Interviewer: How does a binder grip a surface where oily side chains lie among acidic ones? The target is a DUF3237 domain-containing protein from Eubacteriales, and the binder is a nanobody, numbered sequentially rather than by an antibody scheme.

Target: MEMKKYPLPAPKFEKLFRAEVLLGDVYPLGNIGGGYQEIVAVTGGSFEGSIHGEIMSFGGDWGLLYDDTVNNLDTKYLLKTDDGAYISVHCRGRLIMSLEDMQKSDEGLLAEEDYYFRQSISFTTGADPYRWMNEIVAVGISAITDDGNICLDVYKLI

Starting binder: QVQLQESGGGLVQAGGSLRLSCAVSGSILRILTTDWYRQAPGKQRELVASLTSFGKTNYADSVKGRFTITRDNAKNTVYLQMNSLKPEDTAVYYCHAFERTGSYFTGFKHYWGQGTQVTVSS

Structure prediction before any mutation:
């Protein structure tokens, strides 16, 4: 089969905002039958860019591990824009760090570019200025901050 | 907090076998690995065997094929079966745990047991 029959454009992205997502307690569920699960609470934060505001103290990540090194994130949290709109965020992601890299992190030797942390992102809102967000596919380029929170740049696919 | 208690050490003739036990208690759900280290007189402590929470194992070259690390989840106990023992295996054997303490893969803590003596006579 020749794939050139259906030419498609190269992907392009437009940055929407930078966010800091503050994390709280970790609630280990343990081995749930074929995997390990824990819940990480979202306690706040902020976002700045084309849209801007605060992250509500509501939501969390239902992370699932099938092995020691890959966290399959399933995160929901709530944005409140500076003009008062609510936007629901649903992220599904991969955080991948080898046991060796975890040891480097324990020793203070790991840089953010040494591990893989990427998210697919969808938005839900009924607020008129932001309804375009329901119609896009977005991604996040993420890092764990020194304080144990999440920093990410959010991009829409155009 | 995690607590570790070793048992099963002793004196054995070369070629013989011993089984070490490490009872693991406390807040155990976030342990990444439970491991056996050993330290002979005048030598550095060395990793002997490692067992991840998902069941992956790793062994020092000097013990491969002779030692086996296993876990009984019902008893929260990790075992080191040591076969074909050599005088060079004489050491204090320590149980060790490596725990995640922060969100995701951040923050770590190390726990050590008190050690158990293994002596292999020729």
């Amino acid at each position: 089969m020749e794939m050139k029959k259906y030419p498609l454009p190269a992907p392009k992205f437009e940055k929407l905002f930078r966010a800091e997502v503050l994390l709280g307690d970790v609630y280990p569920l343990g081995n749930i039958g074929g995997g390990y699960q824990e819940i990480v609470a979202v306690t706040g934060g902020s976002f700045e860019g084309s849209i801007h505001g605060e992250i509500m103290s509501f939501g969390g990540d239902w992370g699932l591990l099938y092995d020691d090194t890959v966290n399959n994130l399933d995160t929901k949290y709530l944005l409140k824009t500076d003009d008062g709109a609510y936007i629901s965020v649903h992220c599904r992601g991969r955080l991948i760090m080898s046991l060796e890299d975890m040891q480097k992190s324990d020793e203070g030797l790991l840089a953010e570019e040494d591990y893989y942390f990427r998210q697919s992102i969808s938005f839900t809102t009924g607020a008129d200025p932001y309804r375009w967000m329901n119609e896009i596919v977005a991604v996040g380029i993420s890092a764990i901050t020194d304080d144990g929170n999440i920093c990410l740049d959010v991009y829409k696919l155009i | 907090q995690v607590q570790l208690q070793e048992s099963g050490g002793g004196l054995v003739q070369a070629g013989g076998s011993l089984r070490l036990s490490c009872a693991v208690s406390g807040s155990i759900l976030r342990i990444l690995t439970t491991d056996w280290y050993r330290q002979a007189p005048g030598k550095q402590r060395e990793l002997v065997a490692s067992l991840t929470s998902f069941g992956k194992t790793n062994y020092a070259d000097s013990v491969k094929g002779r030692f086996t690390i296993t876990r009984d989840n019902a008893k929260n106990t990790v075992y080191l079966q040591m076969n074909s023992l050599k005088p060079e295996d004489t050491a204090v054997y320590y149980c060790h745990a490596f725990e995640r303490t922060g969100s995701y893969f951040t923050g770590f803590k190390h726990y050590w047991g008190q050690g158990t003596q293994v002596t292999v006579s020729s």

Designer: It has to cover the oily patches without burying charges unpaired. No binder here has been made or tested; all structures and outcomes are computed. Edited residues are always the binder's, and the partners they touch are the target's.

Interviewer: Take L29I, F54R, S103V and F105V. L29 touches P28; F54 lies against Y36 and L65 through D68; S103 grazes V40; F105 contacts L95, M97 and M102, among others. Is my colleague right to expect weaker binding?

Designer: Yes, by the prediction. The binder shifts: I29 and V103 meet Y36, R54 keeps only D67, and V105 only M97. Losing two broad aromatic contacts probably outweighs the gains.

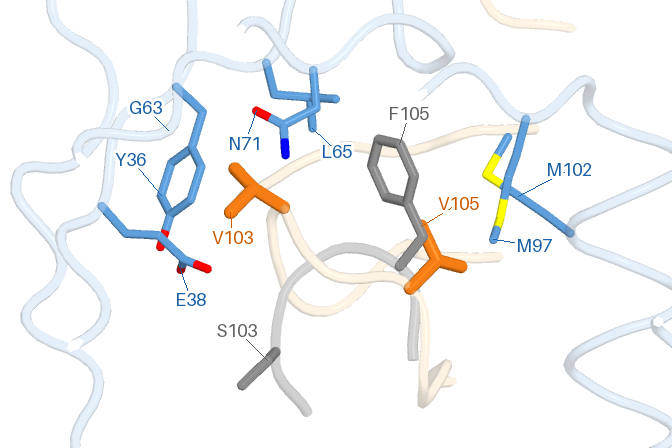
F105V and S103V near target Y36, E38 and M97, with old side chains gray, new ones orange and target residues blue. Here and below, any dashes link polar atoms that lie close in one sampled model; the text goes by what most predictions agree on, which may be fewer bonds.

Interviewer: Rank F54H, R100P and S103G against the starting design. R100 forms a salt bridge with E38.

Designer: The starting design is predicted to bind far more strongly. The candidate finds no reliable placement, so contacts cannot explain it. Proline and glycine may disturb the shape of CDR3, the third binding loop.

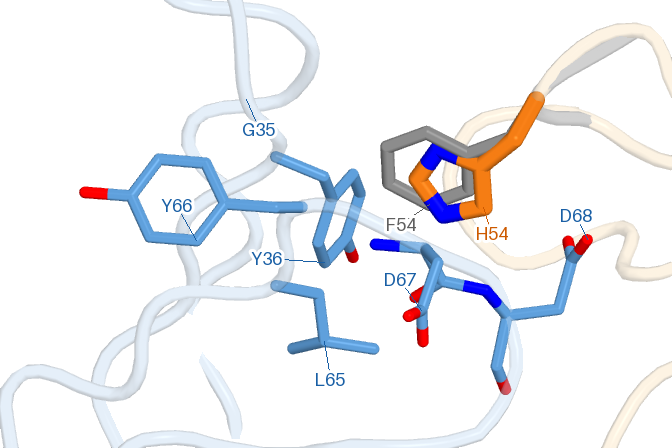
F54H laid onto the earlier pose, beside target Y36 and L65 through D68.

Interviewer: Would L32G, F54H, Y104K and F105Y be preferred? L32 touches M102, while Y104 sits among L23, V40, L95 and I150 and hydrogen-bonds to D61.

Designer: No, predicted binding is far weaker. The binder moves, Y105 takes over much of Y104's pocket, and K104 turns toward V26. G32 loses M102 and H54 covers less. One ring now occupies a region that held two, a likely cost.

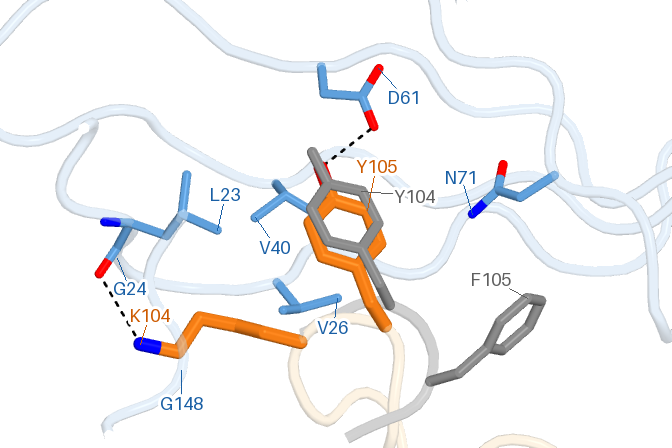
F105Y and Y104K near target L23, V26, V40 and D61.

Interviewer: My colleague expects L29T with K56T to weaken binding. L29 rests on P28 and G30, and K56 only brushes D68. Is that so?

Designer: No, predicted binding improves, making this the best design so far. T29 keeps P28 and T56 hydrogen-bonds to D68. A short hydroxyl may suit that aspartate better than a flexible lysine, though neither edit appears alone.

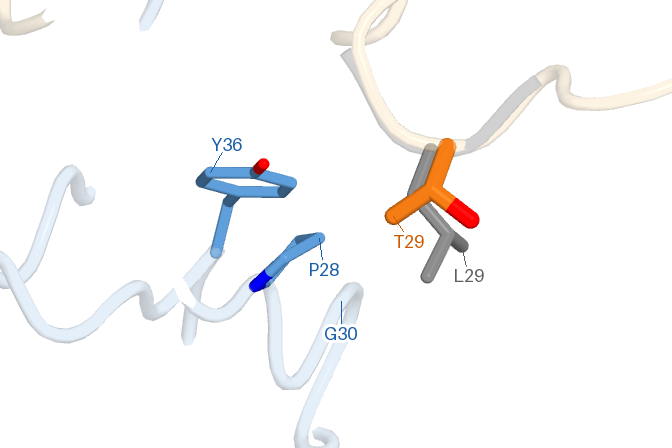
L29T beside target P28, G30 and Y36.

Interviewer: Rank S103L, T106I and F108R against that design. S103 skims V40, T106 touches G148, and F108 lies on M102, S105 and D106.

Designer: The best design so far leads by a wide predicted margin. With no dependable pose for the candidate, I can only suspect crowding or the loss of F108's ring.

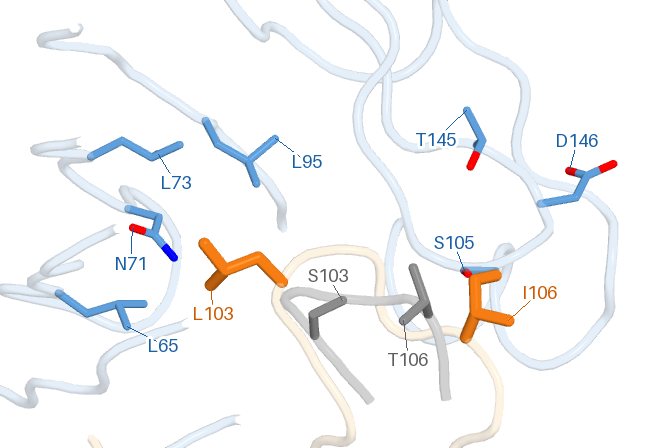
S103L and T106I laid onto the earlier pose, near target L65, L95 and S105.

Interviewer: Would S53R, S103M and F108V be preferred? S53 makes only glancing contact with D68.

Designer: No, binding is computed to be far weaker, again without a trustworthy pose. Both candidates enlarge binder position 103 and remove the ring at 108, but the cause stays unresolved.

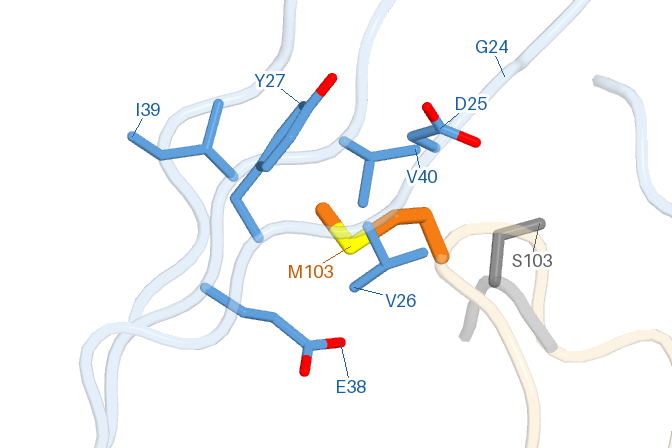
S103M laid onto the earlier pose, near target V26, E38 and V40.

Interviewer: My colleague doubts R30L with F54Y. R30 lies across V26 and P28 and pairs with E38; F54 spans Y36 through its contact and L65 to D68. Is the doubt justified?

Designer: Yes, predicted binding drops sharply. L30 hardly reaches the target, and Y54 bonds to Y66's backbone but leaves Y36 and L65. Leucine cannot replace arginine's charge, which probably matters.

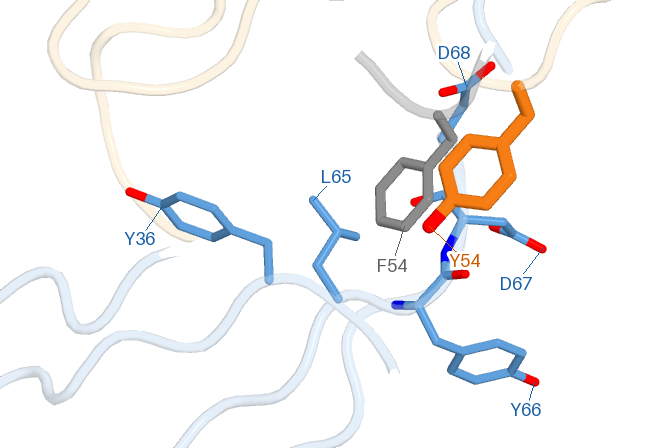
F54Y beside target Y36, L65, Y66 and D68.

Interviewer: Rank T29V, R30W, T52Q and F108I. T29 touches P28, and T52 hydrogen-bonds to D68.

Designer: The best design so far is far stronger in the model. V29 leaves P28, W30 moves to N31 and Y36, Q52 loses the hydrogen bond, and I108 loses S105. Bulk seems a poor substitute for those polar pairings.

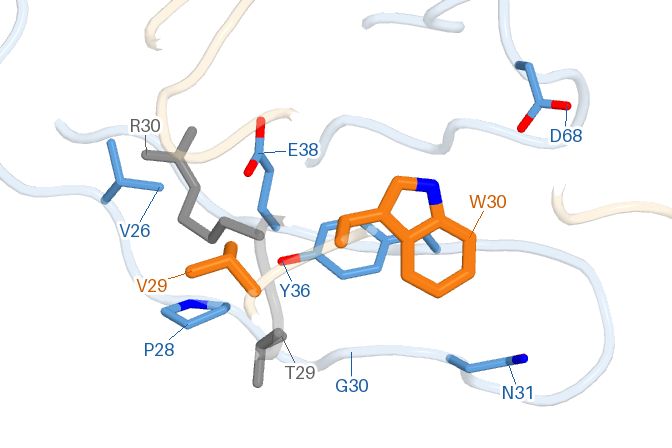
R30W and T29V near target P28, N31, Y36 and E38.

Interviewer: Would T52M, S53Y, F105Y and T106S be preferred? T52 bonds to D68, S53 grazes it, F105 contacts L95, M97 and I144, and T106 touches G148.

Designer: Yes, they are predicted to bind better and are carried forward. M52 reaches L99, Y53 rests on Y36, Y105 contacts L95, M97 and M102, and S106 touches little. The backbone of binder residues 53 to 55 now bonds to D68. A closer CDR2 fit may explain the gain.

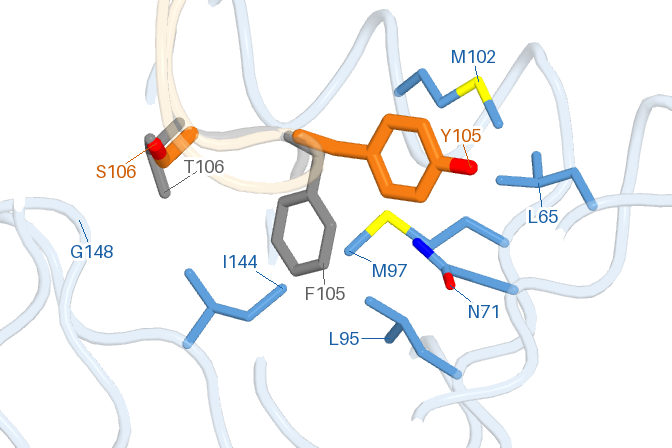
F105Y and T106S near target L95, M97, M102 and G148.

Interviewer: My colleague expects less from Y53E, Y105Q and F108Y. These rings touch Y36, the L95 patch and M102, respectively. Your view?

Designer: The prediction agrees: binding weakens. In a shifted pose, E53 loses Y36, Q105 moves to V26, Y108 leaves M102, and binder R30 loses its salt bridge. Polar replacements probably cover the oily surface poorly.

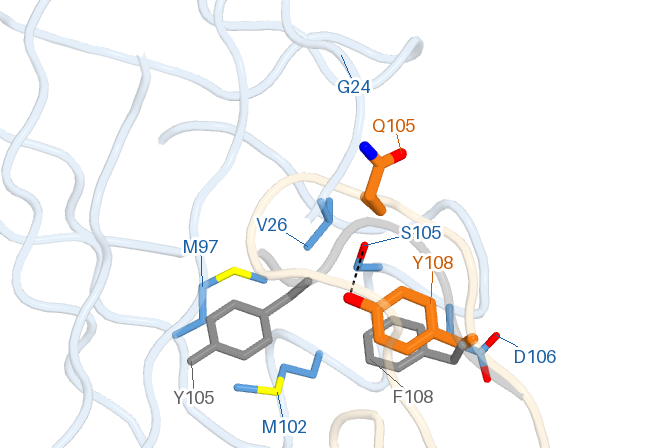
Y105Q and F108Y near target V26, M102 and S105, with the old binder laid onto the new pose.

Interviewer: Rank R30H, F54V and N58I. R30 holds E38, F54 covers the stretch from L65 to D68, and N58 brushes L99.

Designer: The best design so far has much stronger predicted binding. H30 bonds to Y36 instead, V54 touches only D67, and I58 makes no lasting contact. Valine seems too small to seat CDR2, which loses backbone bonds to D68.

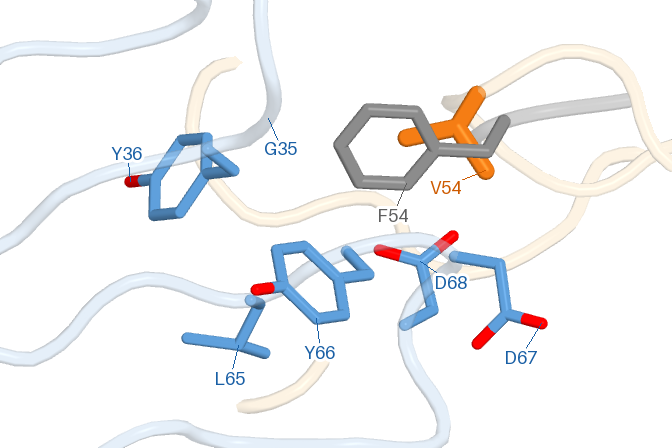
F54V beside target Y36 and L65 through D68.

Interviewer: Would T33S, R100S and G107S be preferred? T33 touches L99, R100 bonds to Y36 and pairs with E38, and G107 has no steady partner.

Designer: Yes, modelled binding improves, and this becomes the best design so far. S33 keeps L99, the other two serines make no steady contact, and binder F98 gains M102. The contacts hardly explain it; perhaps R30 alone satisfies E38.

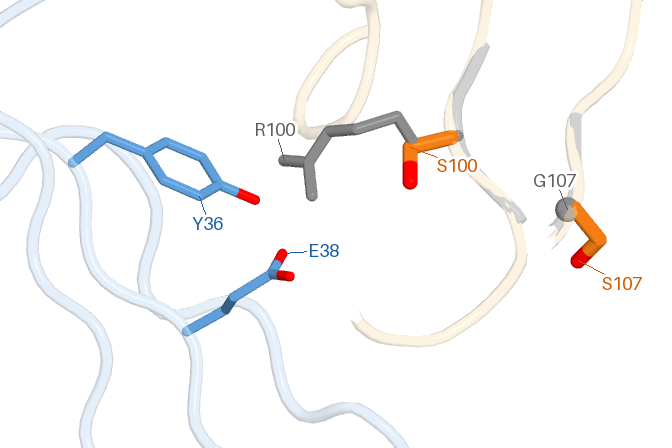
R100S and G107S, with target Y36 and E38.

Interviewer: My colleague thinks T56H, Y104L and S106N will bind more poorly. T56 bonds to D68, Y104 fills its pocket and bonds to D61, and S106 grazes G148. True?

Designer: Yes, in the prediction. L104 keeps much of the oily contact but loses V40 and D61, H56 keeps its backbone bond but loses the side-chain one, and N106 rests on G148. Both missing hydroxyls plausibly contribute.

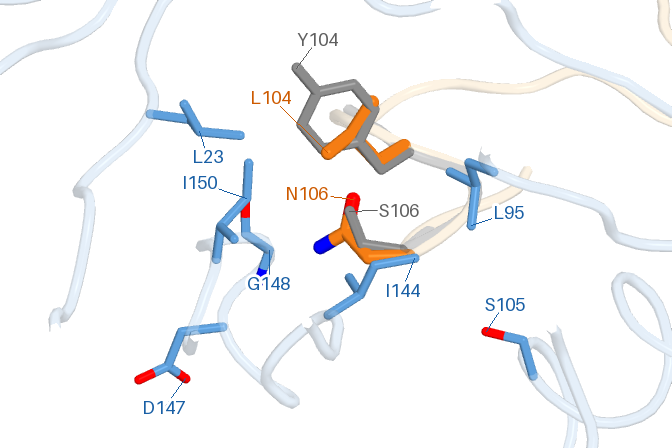
Y104L and S106N near target L23, L95, G148 and I150.

Interviewer: Rank T29L, R30I and Y53W. T29 touches P28, R30 pairs with E38, and Y53 lies on Y36.

Designer: The best design so far is far ahead in computed binding. L29 keeps P28, but I30 reaches only Y36, which W53 gives up. With neither arginine left to pair with E38, the missing charge is a likely cause.

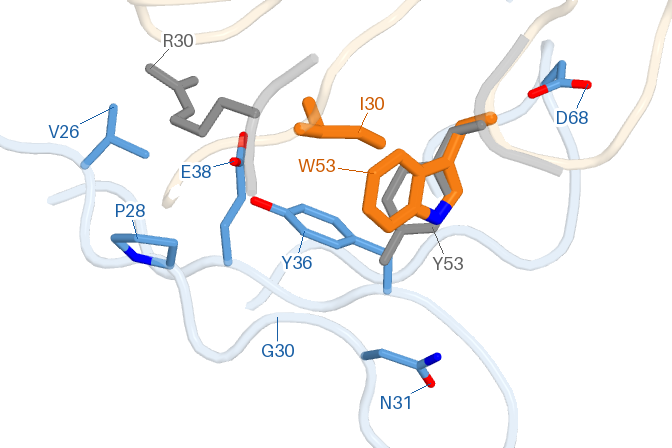
R30I and Y53W near target P28, Y36, E38 and D68.

Interviewer: Would T29F, M52S, F98L and Y105F be preferred? T29 touches P28, M52 and F98 both contact L99 and M102, and Y105 lies on L95, M97 and M102.

Designer: No, predicted binding is much weaker. F29 leaves P28, S52 and L98 both lose L99, and F105 swings toward Y36 and E38. Earlier designs accommodate F105, so reduced cover of the target's helix may matter more.

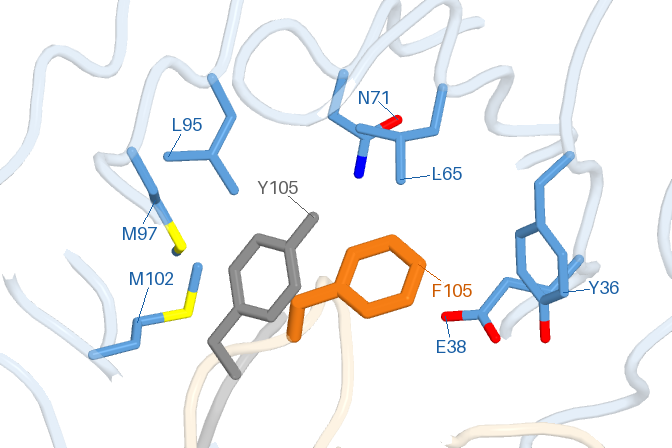
Y105F among target Y36, E38, L65 and M97.

Interviewer: My colleague distrusts T29D, S103R and Y105V. T29 and Y105 sit as before, and S103 touches V40 and bonds to G148's backbone. Does binding suffer?

Designer: Greatly, the model says. R103 makes new backbone contacts around L23 and G148, yet D29 leaves P28, V105 loses L95, and binder L32 and M52 lose M102. Extra hydrogen bonds apparently cannot repay the lost packing.

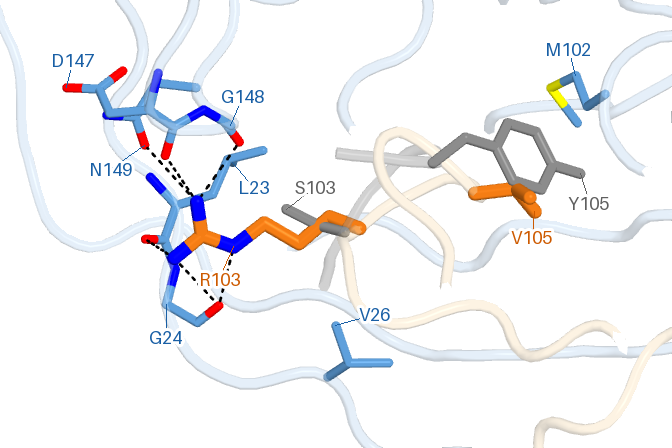
S103R and Y105V near target L23, M102, D147 and G148.

Interviewer: Rank S50Y, M52F, S103L and Y104F. S50 grazes L99, M52 touches D68, L99 and M102, S103 bonds to G148, and Y104 to D61.

Designer: The best design so far is predicted to be far stronger. Y50 reaches Q103 and F52 keeps methionine's partners, but the binder shifts, L103 touches little, and F104 leaves the pocket for L65 and N71. The missing hydroxyls may unseat CDR3.

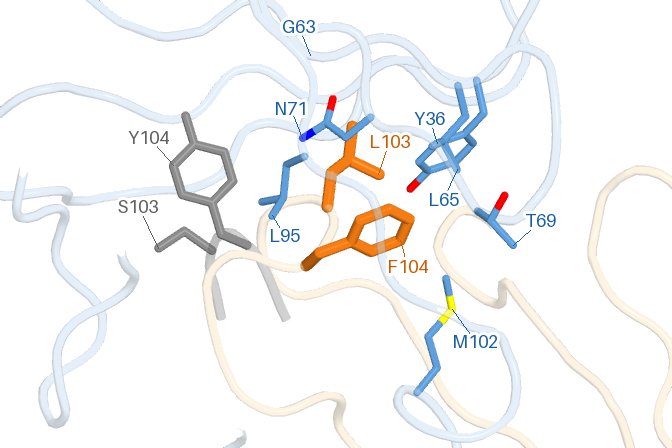
Y104F and S103L near target L65, N71 and L95.

Interviewer: Which design is best overall?

Designer: The one combining L29T, T33S, T52M, S53Y, K56T, R100S, F105Y, T106S and G107S. It has a confidently modelled interface and far better predicted binding than the start.

Final binder: QVQLQESGGGLVQAGGSLRLSCAVSGSITRILSTDWYRQAPGKQRELVASLMYFGTTNYADSVKGRFTITRDNAKNTVYLQMNSLKPEDTAVYYCHAFESTGSYYSSFKHYWGQGTQVTVSS

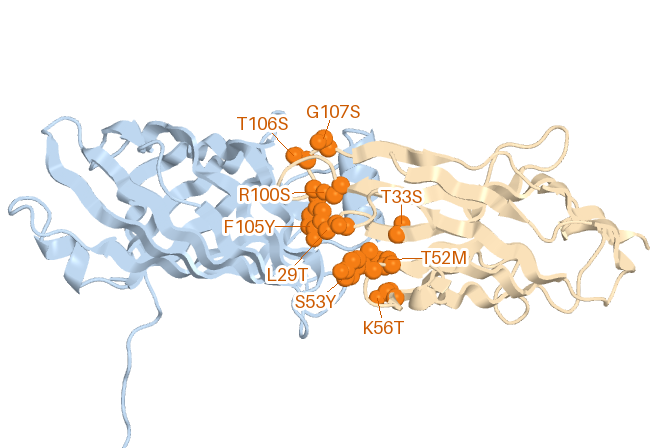
The final complex, with the target pale blue, the binder pale orange and changed side chains as orange spheres.

Interviewer: What does this target want from a binder?

Designer: The predictions favor tyrosine at binder position 104, filling an oily pocket while bonding to target D61, and arginine at 30, pairing with target E38. They favor phenylalanine at 54 against the target's Y36 and its L65 to D68 stretch, with the CDR2 backbone and threonine at 56 bonding to D68. The binder's M52, F98, Y105 and F108 cover the hydrophobic surface around target M102, while Y53 rests on target Y36.

They disfavor shrinking those aromatic rings, removing the charge at 30 or the hydroxyl at 104, and enlarging the serine at 103. Every edit comes bundled with others, so these are inferences from recurring patterns, and a new contact is no guarantee of a better design.